# Designing a Helical Binder for a Winged Helix-Turn-Helix Regulator

The target is a winged helix-turn-helix transcriptional regulator from Burkholderiales; proteins with this fold commonly bind DNA. The site poses a mixed chemical problem. Exposed aromatic rings on its strands ask for greasy partners, yet they sit among charged side chains and loops whose backbone polar groups want hydrogen bonds. A binder has to cover the rings without burying the polar groups unsatisfied. The structures and binding effects discussed here are all computed; none has been measured.

Target sequence: MATKKSNGELVVKGASSGNLTSLNNQQVAAQLHALAEQVQTGAIRGYEFKQTANSVSFTVDSADGKQRIIKKETVLSGLVRRQTDHVAQQPPAERRKVVKELAQEGLSQVEIAKRTLRSQKTISNDIQKLKDDGEL

Starting binder sequence: MSLEEKIKRAAAELYAAFYIGYGGDPEKAARMSESFKKQLLHLLENILNNPDKEVALSILRFVEELVSDLERIAEEAKRKLESQ

In silico complex, binder last:
């Protein structure tokens, strides 16, 4: 009578929807899982540890350098914050959407560059373009 | 097994993951594995010297989880090399 683990499986919701809608949602979820699995498939290239008195972060890059995982813990009085970022290199238009959101969250250009796999100069140019377009 | 011993073991086993990641370069993989071990052991030393015990314990737990993740990566790398 052993039950199988049902958690974590990708299950097509019963939205017996037109195939297009259900397939699109499932395709998006599969793409996110594949990116995470590529970094965790037993090949790593770059890494970085950073530490302060109340925080630690670990960064690892995929073998092709197009994906990055950043794991960070920050400890404050009464709050332990853990963050995991899965980063995939994106074309400029998609990258600028990410840059806009991270800038609005208050991240520095260095932190945004780290989370987009691009140089700080590229991010500075992105931010200027977003400001010129009225989006920041 | 102590966290220090787990770190040394995981770093040694990560050689396989660095080897695959650097295109089969054994000298680079060895350097990266040794550098990784030294940096993670230095991190552990800093944690153990942290005067704020609650911060130190929280970060220690985070490191234990990180080491477990690294062990899984190392096991997958070994599987890939053995299947070749």
């Amino acid at each position: 009578m052993a039950t199988k683990k049902s958690n974590g499986e990708l299950v097509v919701k019963g939205a017996s929807s037109g195939n297009l809608t259900s397939l699109n949602n499932q395709q998006v979820a599969a793409q996110l899982h594949a990116l995470a699995e590529q970094v965790q498939t037993g090949a790593i290239r770059g890494y970085e540890f950073k530490q302060t008195a109340n925080s630690v972060s670990f960064t690892v890059d995929s073998a092709d350098g197009k994906q990055r995982i950043i794991k960070k813990e920050t400890v404050l009085s009464g709050l332990v914050r853990r963050q995991t970022d899965h980063v995939a290199q994106q074309p400029p238009a998609e990258r600028r959407k990410v840059v806009k959101e991270l800038a609005q969250e208050g991240l520095s250009q260095v932190e945004i560059a780290k989370r987009t796999l691009r140089s700080q100069k590229t991010i500075s140019n992105d931010i200027q373009k977003l400001k010129d377009d009225g989006e920041l | 097994m102590s966290l220090e011993e787990k770190i040394k073991r995981a770093a040694a086993e990560l050689y396989a993951a660095f080897y695959i990641g650097y295109g089969g370069d054994p000298e680079k993989a060895a350097r990266m594995s040794e550098s990784f071990k030294k940096q993670l052991l230095h991190l552990l030393e800093n944690i153990l010297n942290n005067p704020d015990k609650e911060v130190a314990l929280s970060i220690l737990r985070f490191v234990e989880e990180l080491v477990s993740d690294l062990e899984r990566i190392a096991e997958e790398a070994k599987r890939k090399l053995e299947s070749q």

The binder is a small protein that meets the target with three helices. From helix 1, binder residues A17, F18 and I20 lie against target residues A43, I44 and Y47, while Y22 reaches R45. Helix 2 covers the target's aromatic strand residues: M32, S35, F36, Q39, L40 and L43 meet Y47, F49, F58 and V56. The loop residue N50 hydrogen-bonds to the backbone of A53. Helix 3 spans a more polar area, where S58 and I59 meet E73, F62 lies over V56, K71, K72, E73 and R82, and E65 and D69 form salt bridges with R82 and K71. This starting design is the first baseline.

## Trial 1: F18I

The replacement is F18I, in helix 1 of the binder. It is expected to reduce affinity sharply, so the baseline stays as it was. In the baseline, F18 rests against I44 and Y47 of the target. With isoleucine, the model finds no placement it can trust, so there are no new contacts to read. A likely reason is the loss of the aromatic ring: isoleucine is still hydrophobic, but smaller and without a flat face to offer Y47.

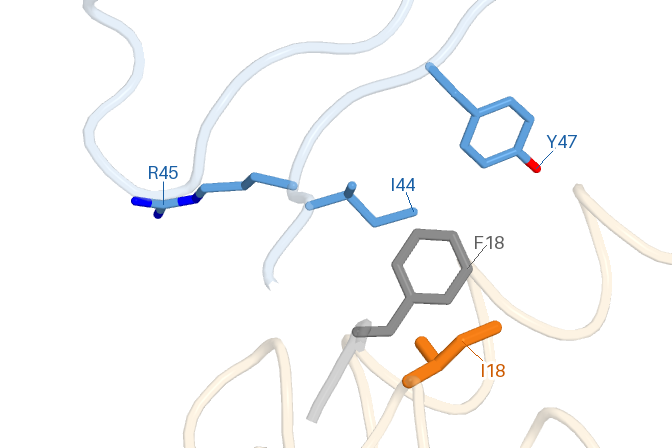
Close-up of F18I, the variant laid onto the earlier design's pose, with the old side chain gray, the new one orange and target residues I44, R45 and Y47 blue. The close-ups each come from a single predicted structure, whose polar contacts are dashed; the text counts only contacts that most of the models share.

## Trial 2: L70R

Here L70, on helix 3, becomes arginine. The predicted effect is strongly negative, and the baseline is kept. L70 normally lies against F58, an aromatic residue of the target. No reliable pose emerges for the variant. Arginine is long and positively charged, and it probably pays a cost for sitting where a greasy side chain had covered a ring.

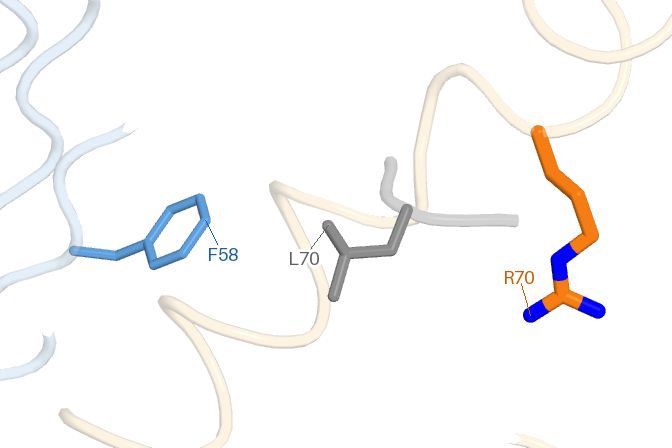
Close-up of L70R, the variant laid onto the earlier design's pose, with target residue F58.

## Trial 3: M32L

This trial replaces M32 of helix 2 with leucine. A large loss of affinity is predicted, and the baseline does not change. M32 touches Y47 of the target, and the variant has no dependable pose to compare with it. Both side chains are hydrophobic and similar in size, so simple chemistry does not account for so large an effect. The cause stays open.

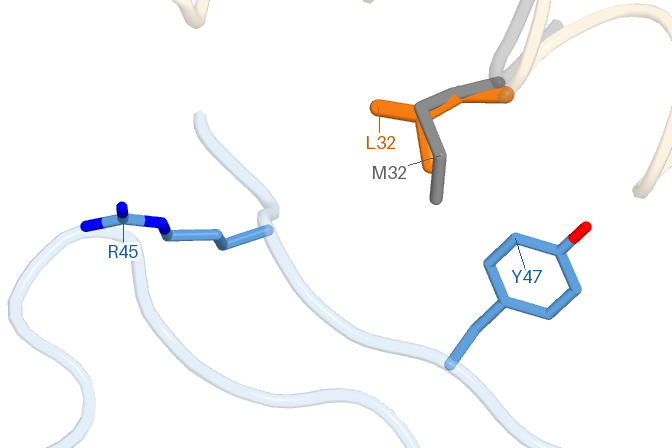
Close-up of M32L, the variant laid onto the earlier design's pose, with target residues R45 and Y47.

## Trial 4: L14I

L14, in helix 1, is exchanged for isoleucine. The replacement is expected to reduce affinity, though less drastically than the three before it, and it is not carried forward. L14 has only marginal contact with I44 of the target, whereas I14 makes a fuller one. Two hydrogen bonds disappear elsewhere, however: the one from the backbone of I59 to E73, and the one from the side chain of K80 to the backbone of T41. The local gain may simply be outweighed by these distant losses.

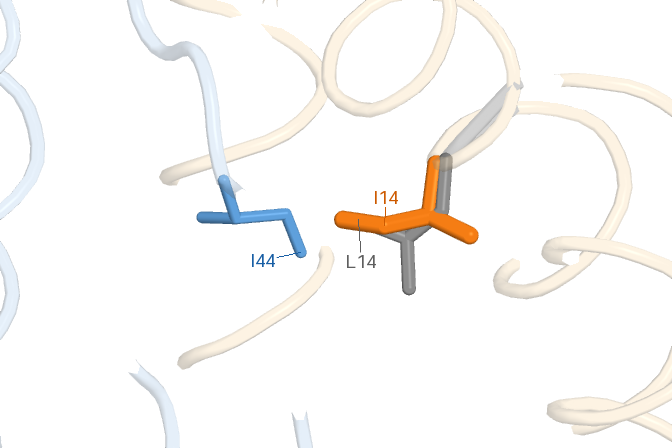
Close-up of L14I, the old binder laid onto the new pose, with target residue I44.

## Trial 5: N50D

The loop residue N50 becomes aspartate. The predicted effect is strongly negative, and the baseline stands. The side chain of N50 hydrogen-bonds to the backbone of A53 in the target, but the variant settles into no trustworthy pose. Aspartate is almost the same size as asparagine, so the difference that matters is probably its negative charge in place of a neutral amide.

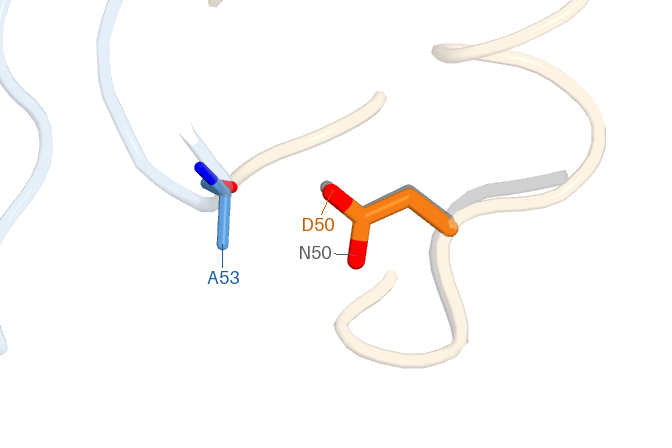
Close-up of N50D, the variant laid onto the earlier design's pose, with target residue A53.

## Trial 6: N50W

The same loop position now receives tryptophan. This, too, is expected to reduce affinity by a wide margin, and N50 remains in the baseline. Once more the model offers no pose worth interpreting. Tryptophan is much bulkier than asparagine and has no amide, so it is unlikely to replace the hydrogen bond to A53 in the same space.

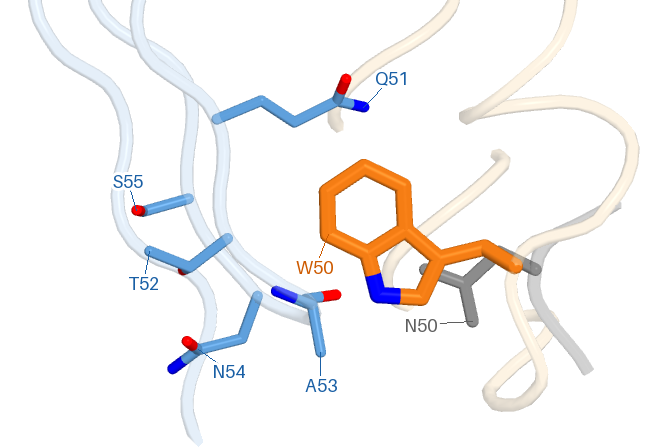
Close-up of N50W, the variant laid onto the earlier design's pose, with target residues Q51, T52, A53, N54 and S55.

## Trial 7: S58R

S58, on helix 3, is replaced by arginine. Affinity is expected to fall, and the baseline is retained. S58 hydrogen-bonds to E73 of the target. R58 gives up that bond and lies against V75 and V80 instead. Around it, Q39 loses its contact with F49, the backbone of I59 its hydrogen bond to E73, and F62 its contact with R82. Opposite charges might suggest that arginine would pair with E73, but no such pairing appears. The long side chain probably costs more in neighboring contacts than it gains from the valines.

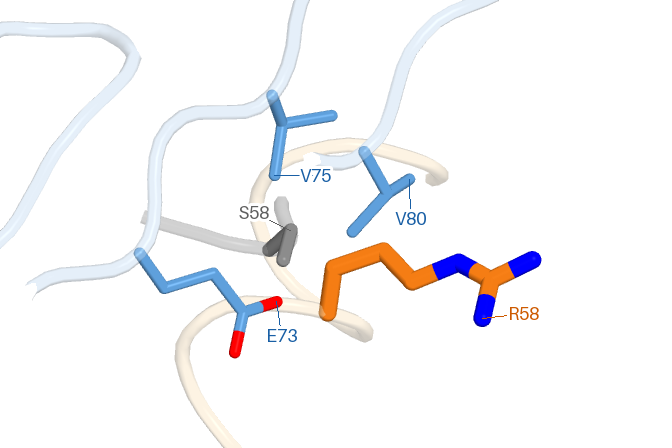
Close-up of S58R, with target residues E73, V75 and V80.

## Trial 8: A17S

In helix 1, A17 becomes serine. This replacement is expected to enhance affinity, and it is carried forward: the baseline now contains S17. The backbone hydrogen bond between position 17 and I44 survives, as does the side-chain contact with I44. What serine adds is a side-chain hydrogen bond to the backbone of G42. The hydrogen bond from K80 to the backbone of T41 is lost. The likely benefit is a small hydroxyl that reaches a polar backbone group without crowding the helix against the target.

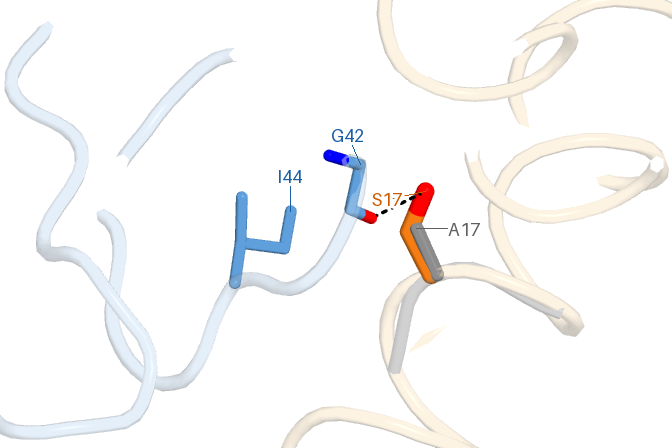
Close-up of A17S, with target residues G42 and I44.

## Trial 9: Q39L

Q39, on helix 2, is changed to leucine in the A17S baseline. The predicted effect is negative and large, so Q39 stays. This glutamine both hydrogen-bonds to Y47 of the target and lies against its side chain. Leucine yields no credible pose. It can offer hydrophobic contact but no hydrogen bond, and that missing polar group is a plausible reason for the loss.

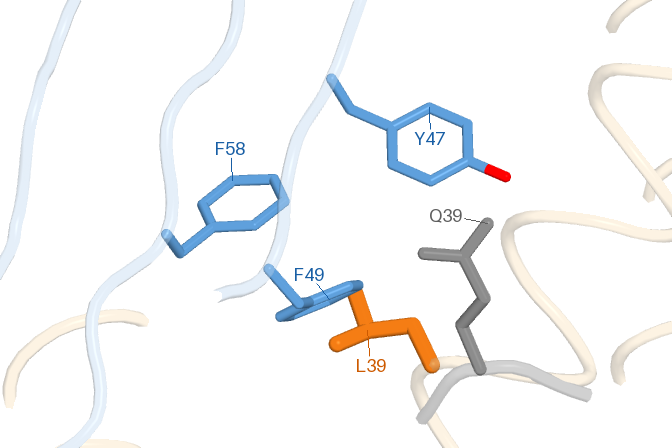
Close-up of Q39L, the variant laid onto the earlier design's pose, with target residues Y47, F49 and F58.

## Trial 10: I59H

The replacement is I59H, on helix 3. It is predicted to enhance affinity, and the baseline becomes A17S/I59H. I59 touches N54, S55 and V56 of the target, and its backbone hydrogen-bonds to E73. H59 keeps that backbone bond and the contacts with S55 and V56. It gives up N54, but rests against E73 and adds a side-chain hydrogen bond to it. A polar aromatic ring probably suits this mixed spot, beside a valine and an acidic residue, better than a purely greasy side chain.

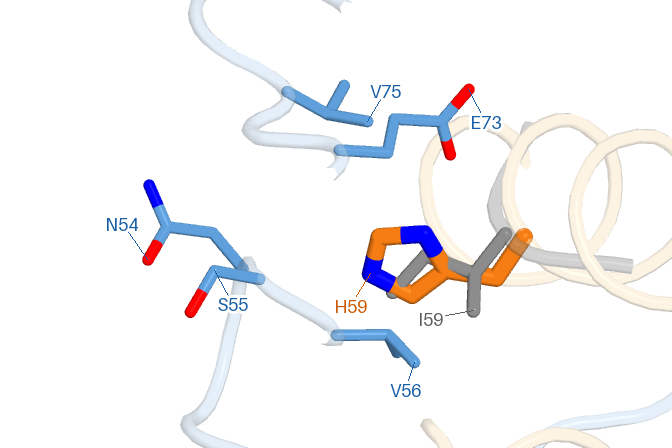
Close-up of I59H, the old binder laid onto the new pose, with target residues N54, S55, V56, E73 and V75.

## Trial 11: N50F

Phenylalanine now takes the place of N50 in the loop. Affinity is expected to drop, and the baseline keeps its asparagine. F50 lies against A53 but loses the side-chain hydrogen bond to that residue's backbone. Nearby, L43 gains contact with Q51 while N46 loses some of its own. Hydrophobic contact with one small alanine is probably poor payment for the lost hydrogen bond.

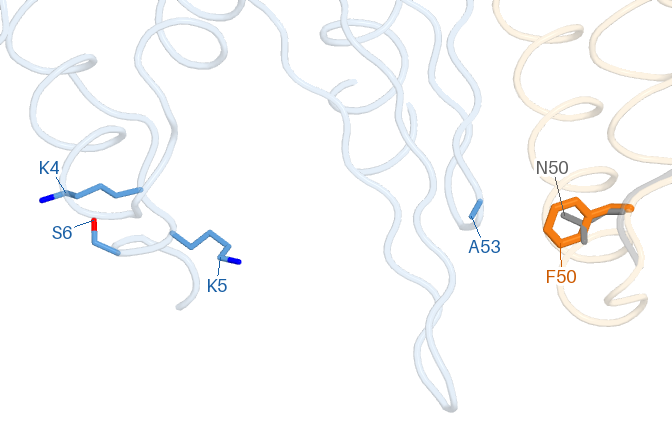
Close-up of N50F, with target residues K4, K5, S6 and A53.

## Trial 12: F62L

F62, on helix 3, is replaced by leucine. The predicted effect is negative, and the baseline is unchanged. F62 spreads across V56, K71, K72, E73 and R82 of the target; L62 keeps only V56 and E73. New contacts from L43 to Q51 and from E76 to T41 do not appear to make up the difference. The smaller side chain most likely covers too little of this patch.

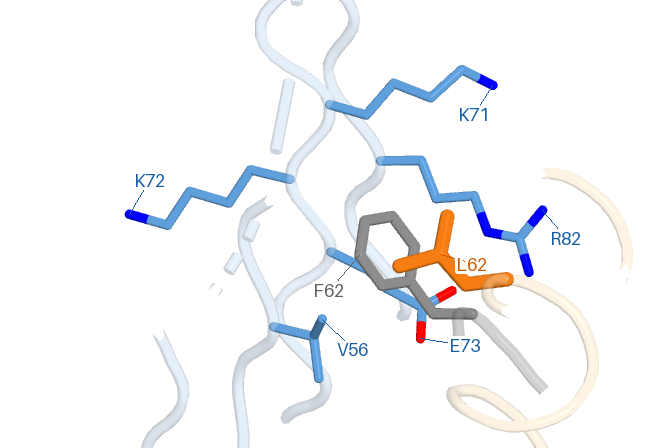
Close-up of F62L, with target residues V56, K71, K72, E73 and R82.

## Trial 13: L57A

L57, also on helix 3, becomes alanine. Almost no change in affinity is predicted, and the replacement is not adopted. Neither side chain holds a steady contact with the target. That fits the neutral result: trimming a residue that does little at the interface has little to disturb there.

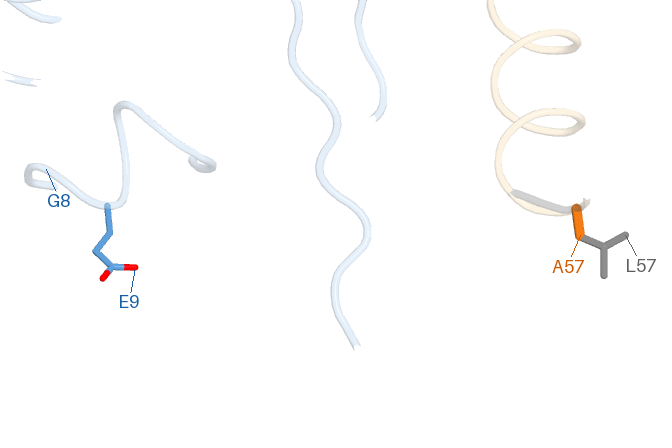
Close-up of L57A, with target residues G8 and E9.

## Trial 14: Y22H

Near the end of helix 1, Y22 becomes histidine. The replacement is expected to enhance affinity, and the baseline becomes A17S/I59H/Y22H. Locally little changes, since both side chains lie against R45 of the target and hydrogen-bond to its backbone. The whole pose shifts, however. L43 gains contact with Q51, and H59 now touches N54 and hydrogen-bonds to its backbone, while losing its side-chain bond to E73. F62 loses R82. The contacts at position 22 do not explain the gain, which may come from the shift.

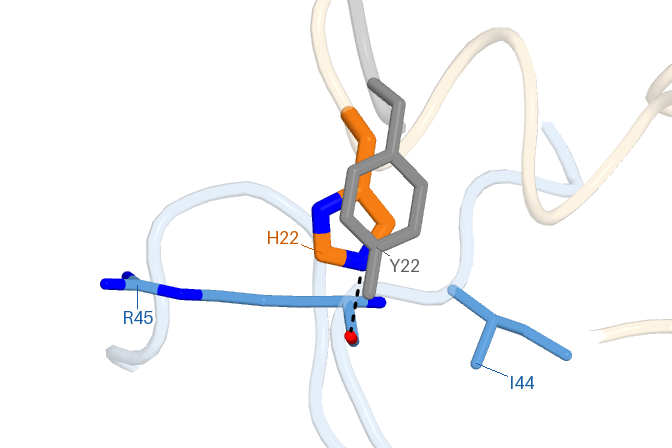
Close-up of Y22H, with target residues I44 and R45.

## Trial 15: H59N

Position 59 is revisited, with asparagine replacing histidine. The predicted affinity is about the same, so H59 remains in the baseline. H59 hydrogen-bonds to the backbone of N54 and touches N54, S55, V56 and E73. N59 touches only V56, but hydrogen-bonds to E73 through both its side chain and its backbone, and F62 regains R82. The smaller polar side chain seems to trade surface contact for hydrogen bonds at roughly even value.

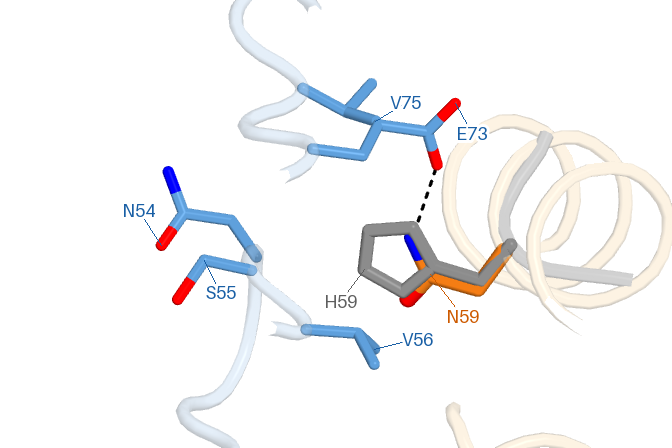
Close-up of H59N, with target residues N54, S55, V56, E73 and V75.

## Trial 16: Q39W

Tryptophan replaces Q39 on helix 2. A severe loss of affinity is predicted, and the baseline keeps glutamine. Q39 hydrogen-bonds to Y47 and lies against both Y47 and F49; the variant gives no pose that can be relied on. An aromatic ring might seem welcome beside two others, but tryptophan is much larger and lacks glutamine's amide, and either difference could be to blame.

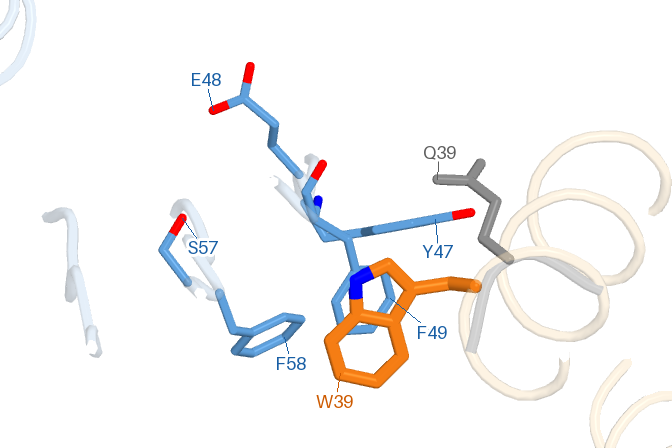
Close-up of Q39W, the variant laid onto the earlier design's pose, with target residues Y47, E48, F49, S57 and F58.

## The final design

The best design is the last baseline, A17S/I59H/Y22H. Its predicted affinity is far higher than that of the starting design, and its modelled interface is confident.

Final binder sequence: MSLEEKIKRAAAELYASFYIGHGGDPEKAARMSESFKKQLLHLLENILNNPDKEVALSHLRFVEELVSDLERIAEEAKRKLESQ

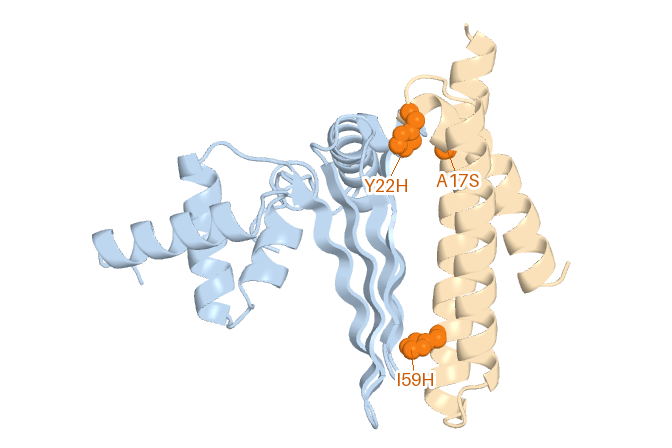
The whole final complex, target pale blue and binder pale orange, with the side chains that differ from the start as orange spheres.

## What this target wants from a binder

The predictions favor a hydrophobic core with polar groups placed precisely around it. At the core, they favor keeping phenylalanine at binder position 18, against I44 and Y47, and leucine at position 70, against F58. Isoleucine at 18 and arginine at 70 both bring large predicted losses. Methionine is favored over leucine at 32, for reasons the contacts do not show. F36, L40 and L43 also cover the target's aromatic strand residues, but no trial tests them.

Polar positions are just as demanding. Glutamine at 39 is favored over both leucine and tryptophan, which suggests that its hydrogen bond to Y47 matters. Asparagine at 50 is favored over aspartate, tryptophan and phenylalanine, so a neutral amide facing the backbone of A53 looks hard to replace. Small serines do well at 17, near the backbone of G42, and at 58, beside E73, where a long arginine is disfavored.

On helix 3, position 59 favors a side chain that can hydrogen-bond: histidine is predicted to improve on isoleucine, and asparagine to match histidine. Position 62 favors a broad aromatic ring over leucine. Histidine is favored over tyrosine at 22, though the reason is uncertain because the pose moves. The salt bridges from E65 to R82 and from D69 to K71 persist in the final model, but remain untested.

What to avoid, on these predictions, is trading a well-placed polar group for bulk or grease, or putting charge against the aromatic surface. Distant contacts deserve checking too: L14I improves its own contact, yet is still expected to weaken binding.